# Shaping a nanobody against a PRD domain

The target was a PRD domain-containing protein from Carnobacteriaceae, possibly one domain of a longer chain. The site was a largely helical surface, with hydrophobic residues set among charged and polar ones.

Target sequence: MIQEKLAVLKNSQVIDDEAYNYSQDAIEYLKKRKLIEQDDEADVFITHLAMATARQQTDEVIASVDESIKNEIQQSEHYEKAVDVWNELKQLAPTKFGSGEEGYFLLHLVTMMQTNG

Starting nanobody: EVQLVESGGGLVQAGGFLRLSCELRGSTPSNDASAWFRQAPGKEREFVAGMSPKSGSSEFVKGRFTISRDNAKSTVYLQMSSLKPEDTAIYFCARLIIRYSGGPVSDEMYWGRGTQVTVSS

The two are predicted to dock like this:
């Protein structure tokens, strides 16, 4: 599932080796933190991470997360952990992300933790 | 709705050739990726070859298998040569459709039902 998706993305050159490796490192980090047991539990987050990492090498612009959604995820019981997880993951990143991208990463992390938790 | 229909499998002697076809039915965005996977009995499904519109009709070369695309027919091919008994498997066509909607990335991975390739010694 996610591993097959990443293989397709890499070998069809939709993402480069850098984005692929970062995505794999992120999966292993989430497993090490015991936030997931199976790779596919992070499918949505990792897919977005891979694509966002790859598009930082382009001029594509991302709209910010809607304010009502942002407020909703900030009220989640998982929000503080999601922020902590993202702060650690971005230190491993091969590129810098804009605030618009970071908003979507937090959304997906909160959603993942709600589904798994 | 996207549907993938594989054809071209069958029984072939070692050293032989086959061309698998995967017809895409339904609408697709221009930014999709195509792939072939295979699954031998008792094994996990494994990647064989892939391509995308941005990389063109390029091969994902292992010396024996070549992927190509005919956009006019909405069809992706796997040309298989110098076949070995170890290539015996069910071959699956896959399509990864990725959408940007001005913000979040969404994607869908579609699979065909598979086509059996059997290579006899």
């Amino acid at each position: 599932m996610i591993q097959e998706k990443l293989a397709v993305l890499k070998n069809s050159q939709v993402i480069d080796d850098e984005a692929y490796n970062y995505s794999q490192d992120a999966i292993e980090y989430l497993k090490k933190r015991k936030l997931i047991e199976q790779d596919d539990e992070a499918d949505v987050f990792i897919t977005h991470l891979a694509m966002a990492t790859a598009r930082q090498q382009t001029d594509e612009v991302i709209a910010s997360v809607d304010e009502s959604i942002k407020n909703e995820i900030q009220q989640s019981e998982h929000y503080e952990k999601a922020v902590d997880v993202w702060n650690e993951l971005k230190q491993l990143a091969p590129t810098k992300f804009g605030s618009g991208e970071e908003g979507y990463f937090l959304l997906h992390l909160v959603t993942m933790m709600q589904t798994n938790g | 709705e996207v549907q993938l229909v594989e054809s071209g499998g069958g029984l072939v002697q070692a050293g032989g050739f086959l061309r698998l076809s995967c017809e895409l039915r339904g609408s697709t965005p221009s930014n999709d990726a195509s792939a072939w996977f295979r699954q031998a009995p008792g094994k996990e499904r494994e990647f064989v070859a892939g391509m995308s519109p941005k990389s063109g009709s390029s091969e994902f070369v292992k010396g024996r298998f070549t992927i190509s695309r005919d956009n006019a027919k909405s069809t992706v091919y796997l040309q298989m040569s110098s076949l070995k008994p170890e290539d015996t498997a069910i071959y699956f066509c896959a399509r990864l459709i990725i959408r940007y909607s001005g913000g979040p990335v969404s994607d869908e991975m579609y699979w065909g039902r598979g086509t059996q390739v059997t290579v006899s010694s």

Residues are numbered sequentially along each chain, without an antibody numbering scheme. Every structure and every change in binding that we will look at was computed, and none was measured.

At the outset, the nanobody's framework lay against the target helix running through E4, V8 and S12, while its CDR3 loop reached across to the target's M51, R55 and Y104. Each round made one substitution in the running best, beginning with this design.

## Round 1: D107E

D107E, in CDR3, was predicted to weaken binding. The aspartate had rested against the target's K5 and formed a salt bridge with it. Glutamate kept the charge but met the target's T47 instead, which suggests that its extra carbon made it a poorer fit.

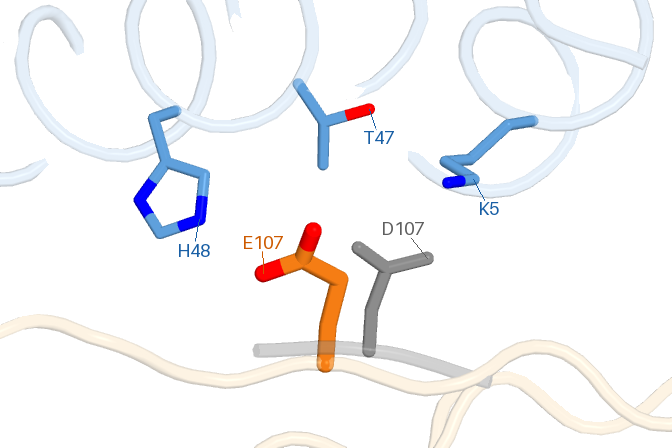
D107E near the target's K5, T47 and H48, with the old side chain gray, the new one orange and target residues blue. The close-ups each come from a single predicted structure, whose polar contacts are dashed; the discussion ignores those that don't recur across predictions.

## Round 2: L96F

L96F, at the base of CDR3, was also predicted to weaken binding. Leucine had nestled among the target's K5, V8 and L9, whereas the phenylalanine variant could not be placed reliably. Both side chains are hydrophobic, so the likely trouble was the ring's size and shape.

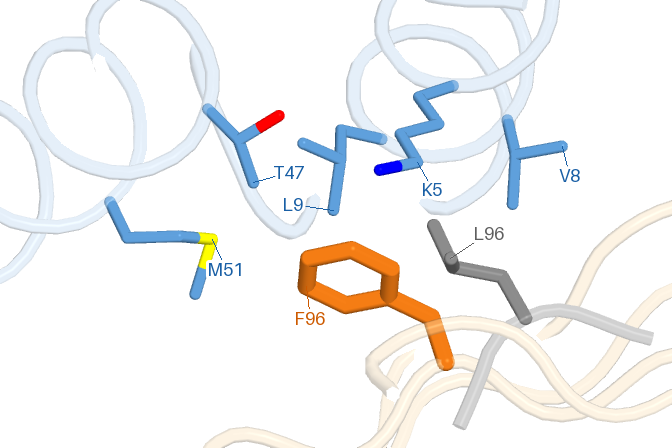
L96F with the target's K5, V8, L9, T47 and M51.

## Round 3: G50S

G50S, in CDR2, was predicted to strengthen binding and became the running best. Glycine had only grazed the target's N11 and S12. Serine touched the target's V8 and hydrogen-bonded to the backbone of its S12, while the binder's Y100 picked up the target's M51. A small hydroxyl-bearing side chain seems to have filled a gap and found a polar partner there.

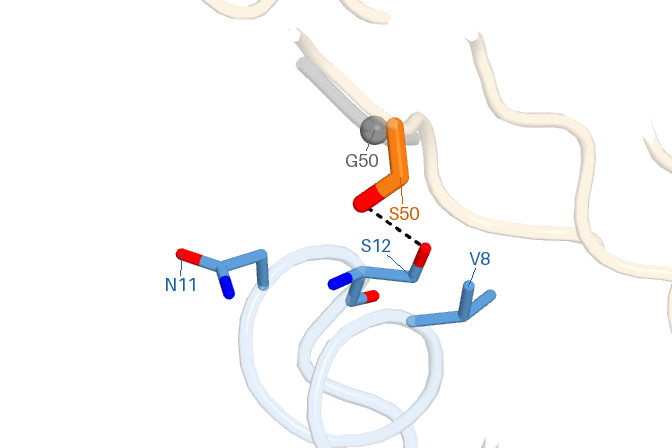
G50S beside the target's V8, N11 and S12.

## Round 4: V105I

With V105I, in CDR3, predicted binding hardly moved, so valine stayed. Valine had leaned on the target's H48 and hydrogen-bonded to it through the backbone. Isoleucine touched both H48 and M51 of the target but lacked that bond, perhaps an even trade.

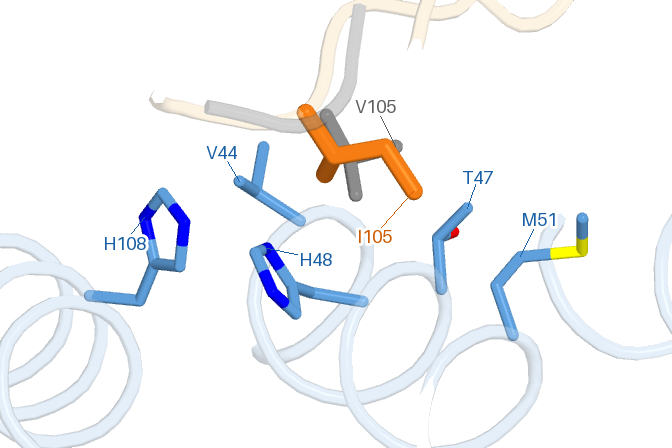
V105I among the target's V44, T47, H48, M51 and H108.

## Round 5: D107S

D107S left predicted binding essentially unchanged and was not kept. This CDR3 aspartate had paired with the target's K5, but it also sat near the like charge of the target's D43. Serine made a backbone hydrogen bond to K5. Removing the charge may have cancelled an attraction and a repulsion together.

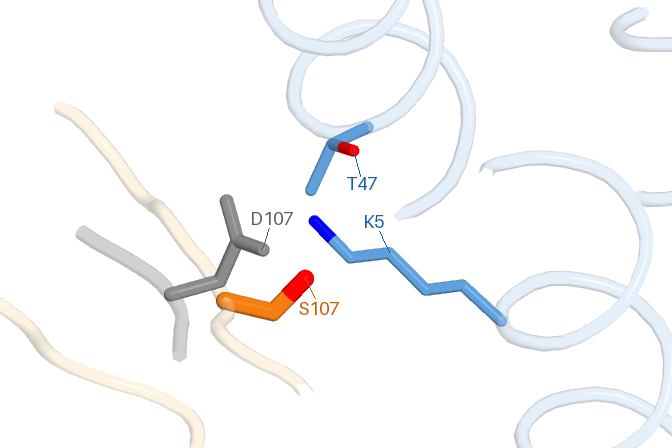
D107S near the target's K5 and T47.

## Round 6: L96D

L96D was predicted to weaken binding sharply. Leucine's CDR3 contacts with the target's K5, V8 and L9 gave way to a complex with no dependable arrangement. A lysine nearby might seem to invite an acid, but burying a carboxylate against valine and leucine is costly, and that is the probable explanation.

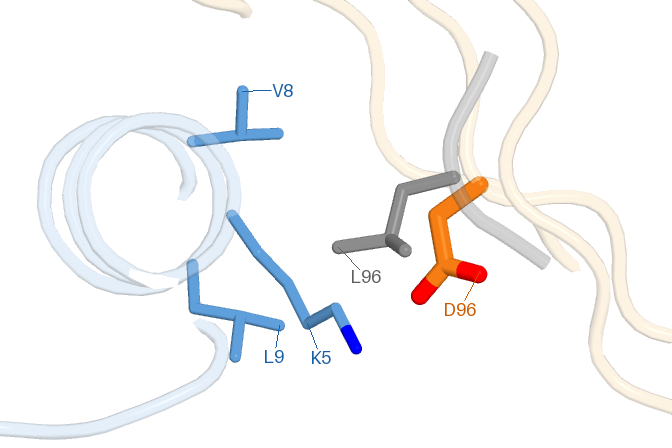
L96D, laid onto the earlier design's pose, with the target's K5, V8 and L9.

## Round 7: P104L

P104L, in CDR3, was predicted to strengthen binding and joined S50 in the running best. Proline and leucine both lay against the target's own Y104, so the interesting changes were next door. The binder's G103 gained backbone hydrogen bonds to the target's R55 and Y104. Meanwhile, the binder's Y100 drew away from the target's M51 and R55, and its G102 lost a backbone bond to the target's A63. Removing proline's constraint may have let the loop settle more favorably.

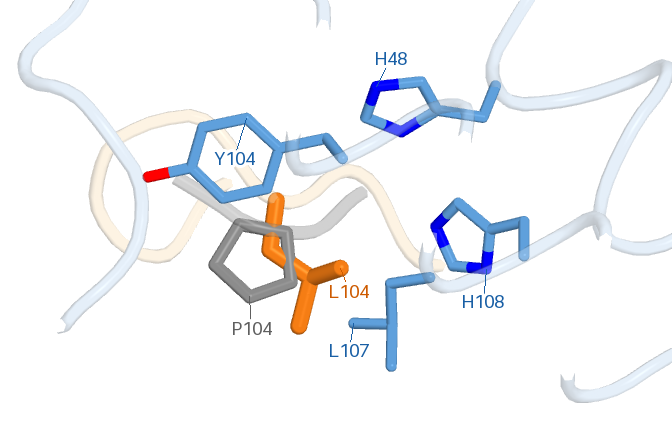
P104L with the target's H48, Y104, L107 and H108.

## Round 8: A33V

A33V, in CDR1, was predicted to strengthen binding, and the running best now carried V33, S50 and L104. Alanine had scarcely reached the target's V8 and S12. Valine made proper contact with V8, and the binder's F60 came to rest on the target's N11. The added methyl groups plausibly completed the hydrophobic cover around V8.

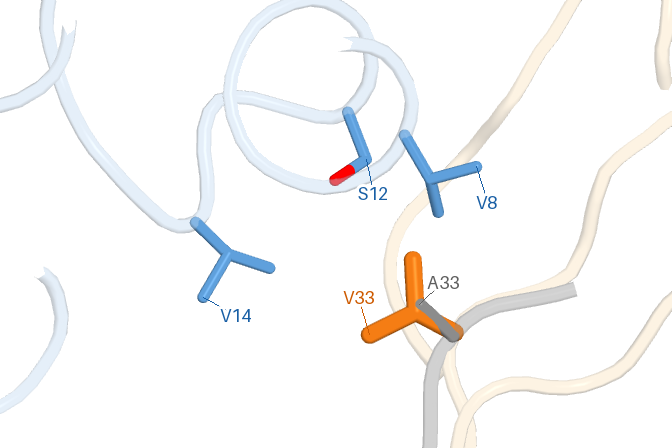
A33V beside the target's V8, S12 and V14.

## Round 9: L96R

For L96R, the prediction was much weaker binding. Once the CDR3 leucine was taken from the target's K5, V8 and L9, the nanobody's position was again uncertain. With a ring, an acid and a base all faring worse, we can infer that this spot favored a medium-sized aliphatic side chain.

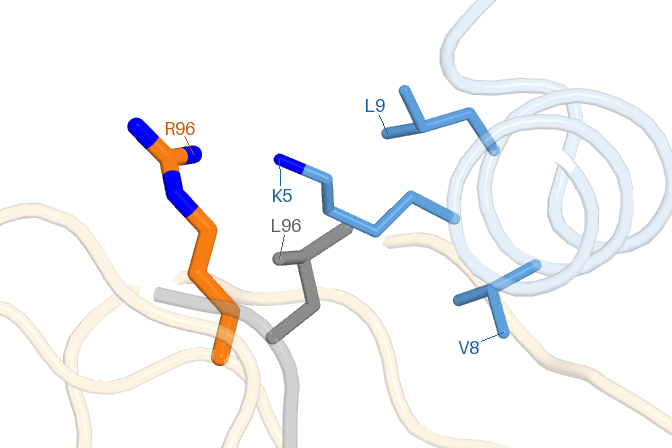
L96R, laid onto the earlier design's pose, with the target's K5, V8 and L9.

## Round 10: Y100L

Y100L, in CDR3, was predicted to weaken binding. By now the tyrosine only skimmed the target's M51 and R55, and leucine only skimmed R55. Yet backbone hydrogen bonds disappeared elsewhere, from the binder's G103 to the target's R55 and Y104, and from the binder's V105 to the target's H48. The tyrosine may have been supporting the loop's shape.

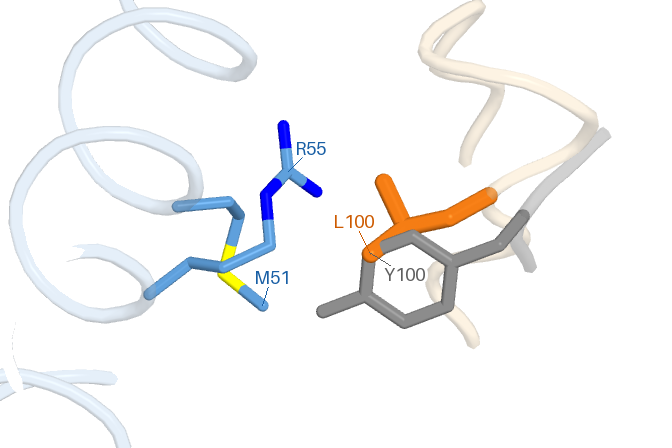
Y100L near the target's M51 and R55.

## Round 11: D107S

D107S, tried on the updated running best, again made little difference to predicted binding, and aspartate remained. It had touched the target's K5 and T47, bridging to K5 while lying close to D43. Serine hydrogen-bonded to K5 through both backbone and side chain. Elsewhere, the binder's P53 and M109 gained the target's V14 and E4, while its F60 and V105 lost contact with the target's N11 and H48. The salt bridge appeared replaceable.

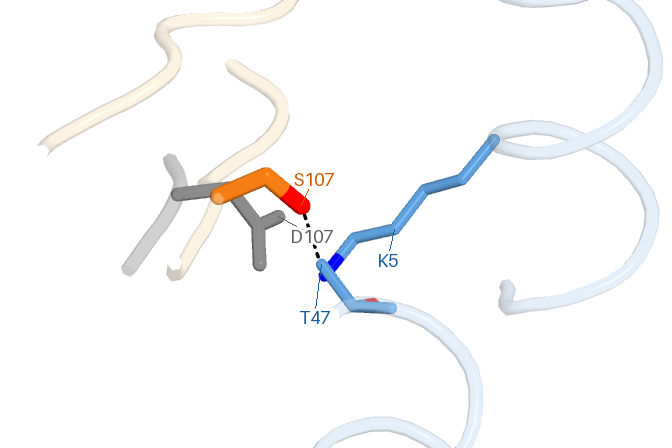
D107S on the updated design, with the target's K5 and T47.

## Round 12: G102T

Weaker binding was predicted for G102T, in CDR3. Glycine had only brushed the target's R55, whereas threonine made a backbone hydrogen bond to the target's Y104. However, the binder's G103 and V105 lost their backbone bonds to the target's R55, Y104 and H48. A branched residue may have resisted a turn that glycine made easily.

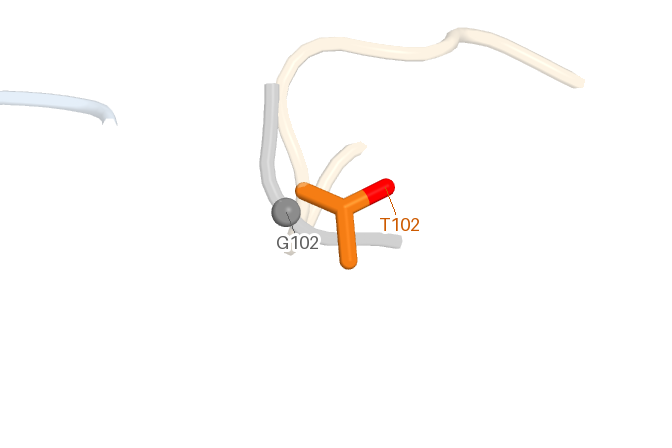
G102T, with no target residue close enough to be drawn.

## Round 13: G103D

G103D, the next position along CDR3, was predicted to weaken binding severely. Glycine's backbone had bonded to the target's R55 and Y104. Aspartate touched the target's I62 and Y104 and hydrogen-bonded to the latter, but the bond to R55 was gone. The binder's V105 also lost its bond to the target's H48 and its contact with M51, and the binder's D107 left the target's T47. Adding a charged side chain probably displaced this stretch of loop.

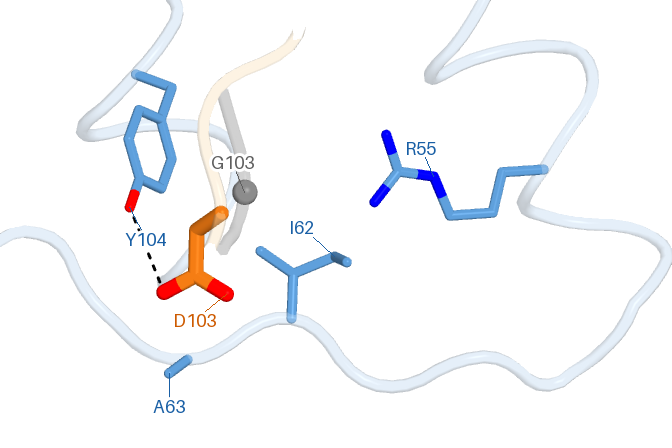
G103D among the target's R55, I62, A63 and Y104.

## Round 14: L104F

Predicted binding was about level after L104F, so the CDR3 leucine stayed. It had contacted the target's Y104 and H108. Phenylalanine reached the target's I69, Y104 and L107, while the binder's V105 lost its backbone bond to the target's H48. There seemed to be room for a ring, though no net benefit.

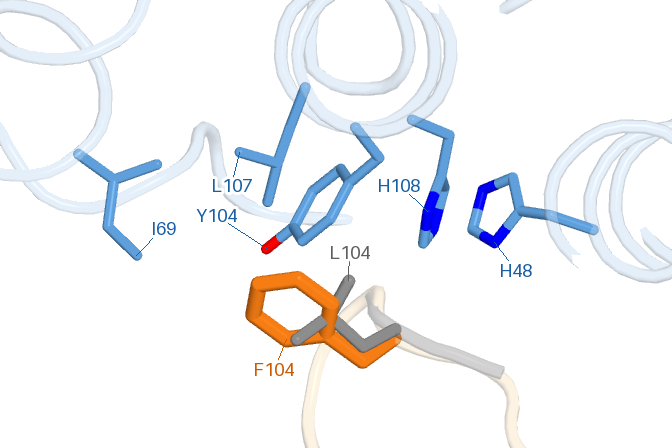
L104F with the target's H48, I69, Y104, L107 and H108.

## Round 15: V105N

V105N was predicted to weaken binding greatly. The CDR3 valine had sat against the target's H48 and M51, with a backbone bond to H48, but asparagine made only glancing contact with the target's T47 and H48. The binder's G103 lost its backbone bonds, and its D107 lost the target's T47. Since isoleucine had been tolerated, a branched hydrophobic side chain was probably what held the loop down here.

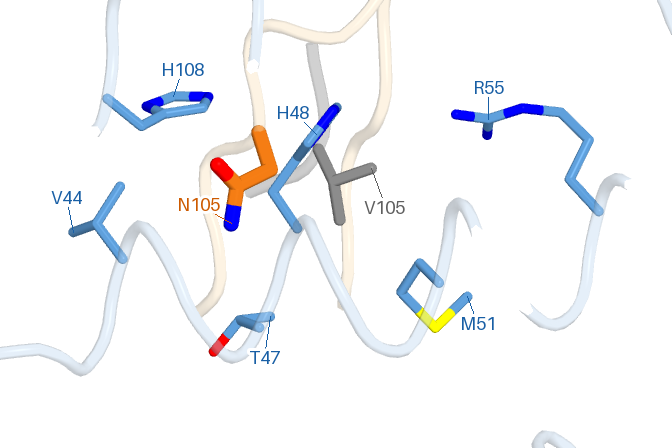
V105N among the target's V44, T47, H48, M51, R55 and H108.

## Round 16: S50F

S50F, in CDR2, brought a large predicted weakening of binding. Serine had touched the target's V8 and hydrogen-bonded to the backbone of V8 and S12. Phenylalanine lay against the target's N11 and S12 without those bonds. The binder's S55 gained a bond to the target's S12 backbone, and its W111 reached the target's M1. But the salt bridge from the binder's R45 to the target's E4 broke, and the binder's F47 and F60 lost the target's A7 and N11. The ring apparently pushed the framework out of place.

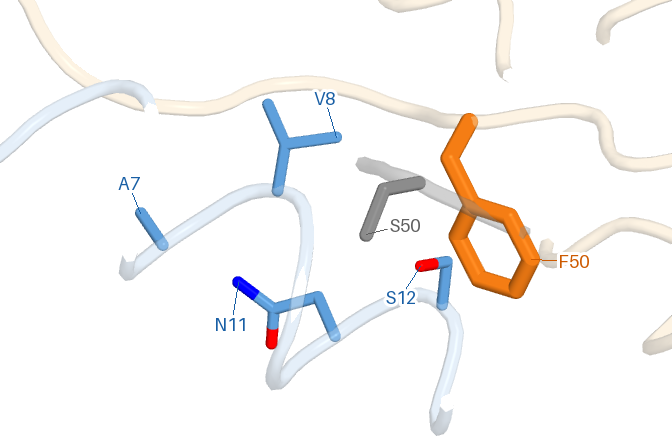
S50F beside the target's A7, V8, N11 and S12.

## Round 17: S50H

S50H, too, was predicted to weaken binding markedly. In place of serine's bonds to the target's V8 and S12, histidine bonded to the backbone of N11 and touched N11 and S12. The binder's V33 gained the target's S12, but its A35, R45 and F60 lost their interactions with the target's V8, E4 and N11, respectively. Polarity did not rescue a ring at this CDR2 position, which points to size as the limit.

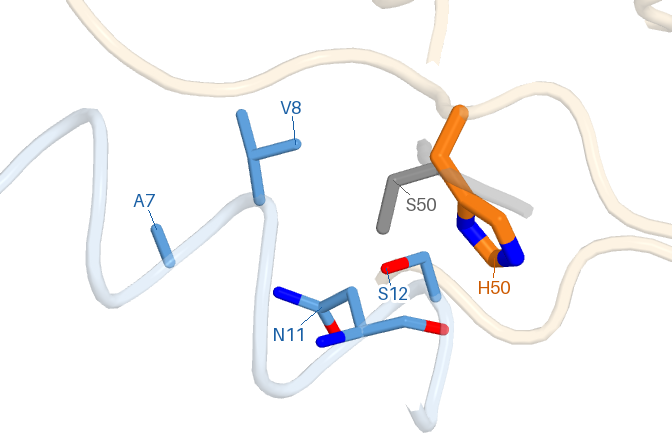
S50H beside the target's A7, V8, N11 and S12.

## What the predictions favor

The best design overall carried A33V, G50S and P104L. It was predicted to bind far more strongly than the starting nanobody, with a confidently modelled interface.

Final nanobody: EVQLVESGGGLVQAGGFLRLSCELRGSTPSNDVSAWFRQAPGKEREFVASMSPKSGSSEFVKGRFTISRDNAKSTVYLQMSSLKPEDTAIYFCARLIIRYSGGLVSDEMYWGRGTQVTVSS

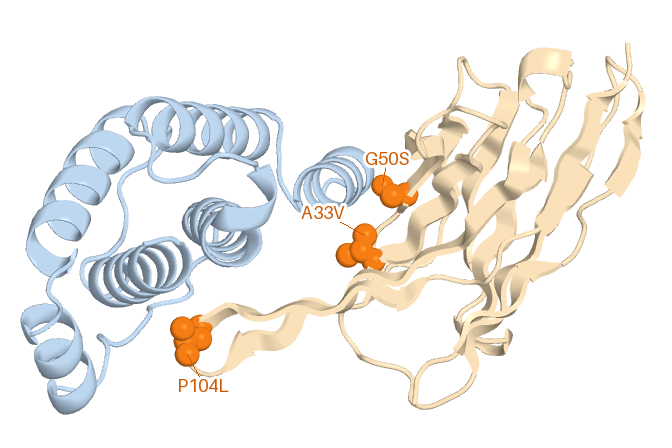
The final complex, with the target pale blue, the binder pale orange and the side chains that differ from the start as orange spheres.

The predictions favored a close hydrophobic fit around the target's V8, supplied by the binder's V33, A35, F37, F47 and L96. Position 96 preferred leucine to a ring or either charge. Position 50 favored a small serine able to hydrogen-bond to the target's backbone, and rings there were costly. The binder's R45 paired with the target's E4, although it was never itself substituted.

Across the site, the target's H48, M51 and Y104 favored hydrophobic partners in CDR3: valine or isoleucine at binder position 105, and leucine or phenylalanine at 104. Binder position 107 accepted aspartate or serine, but glutamate less well. The predictions argued against a polar amide at 105, and against replacing the binder's Y100, G102 or G103, which seemed to let the loop's backbone reach the target's H48, R55 and Y104.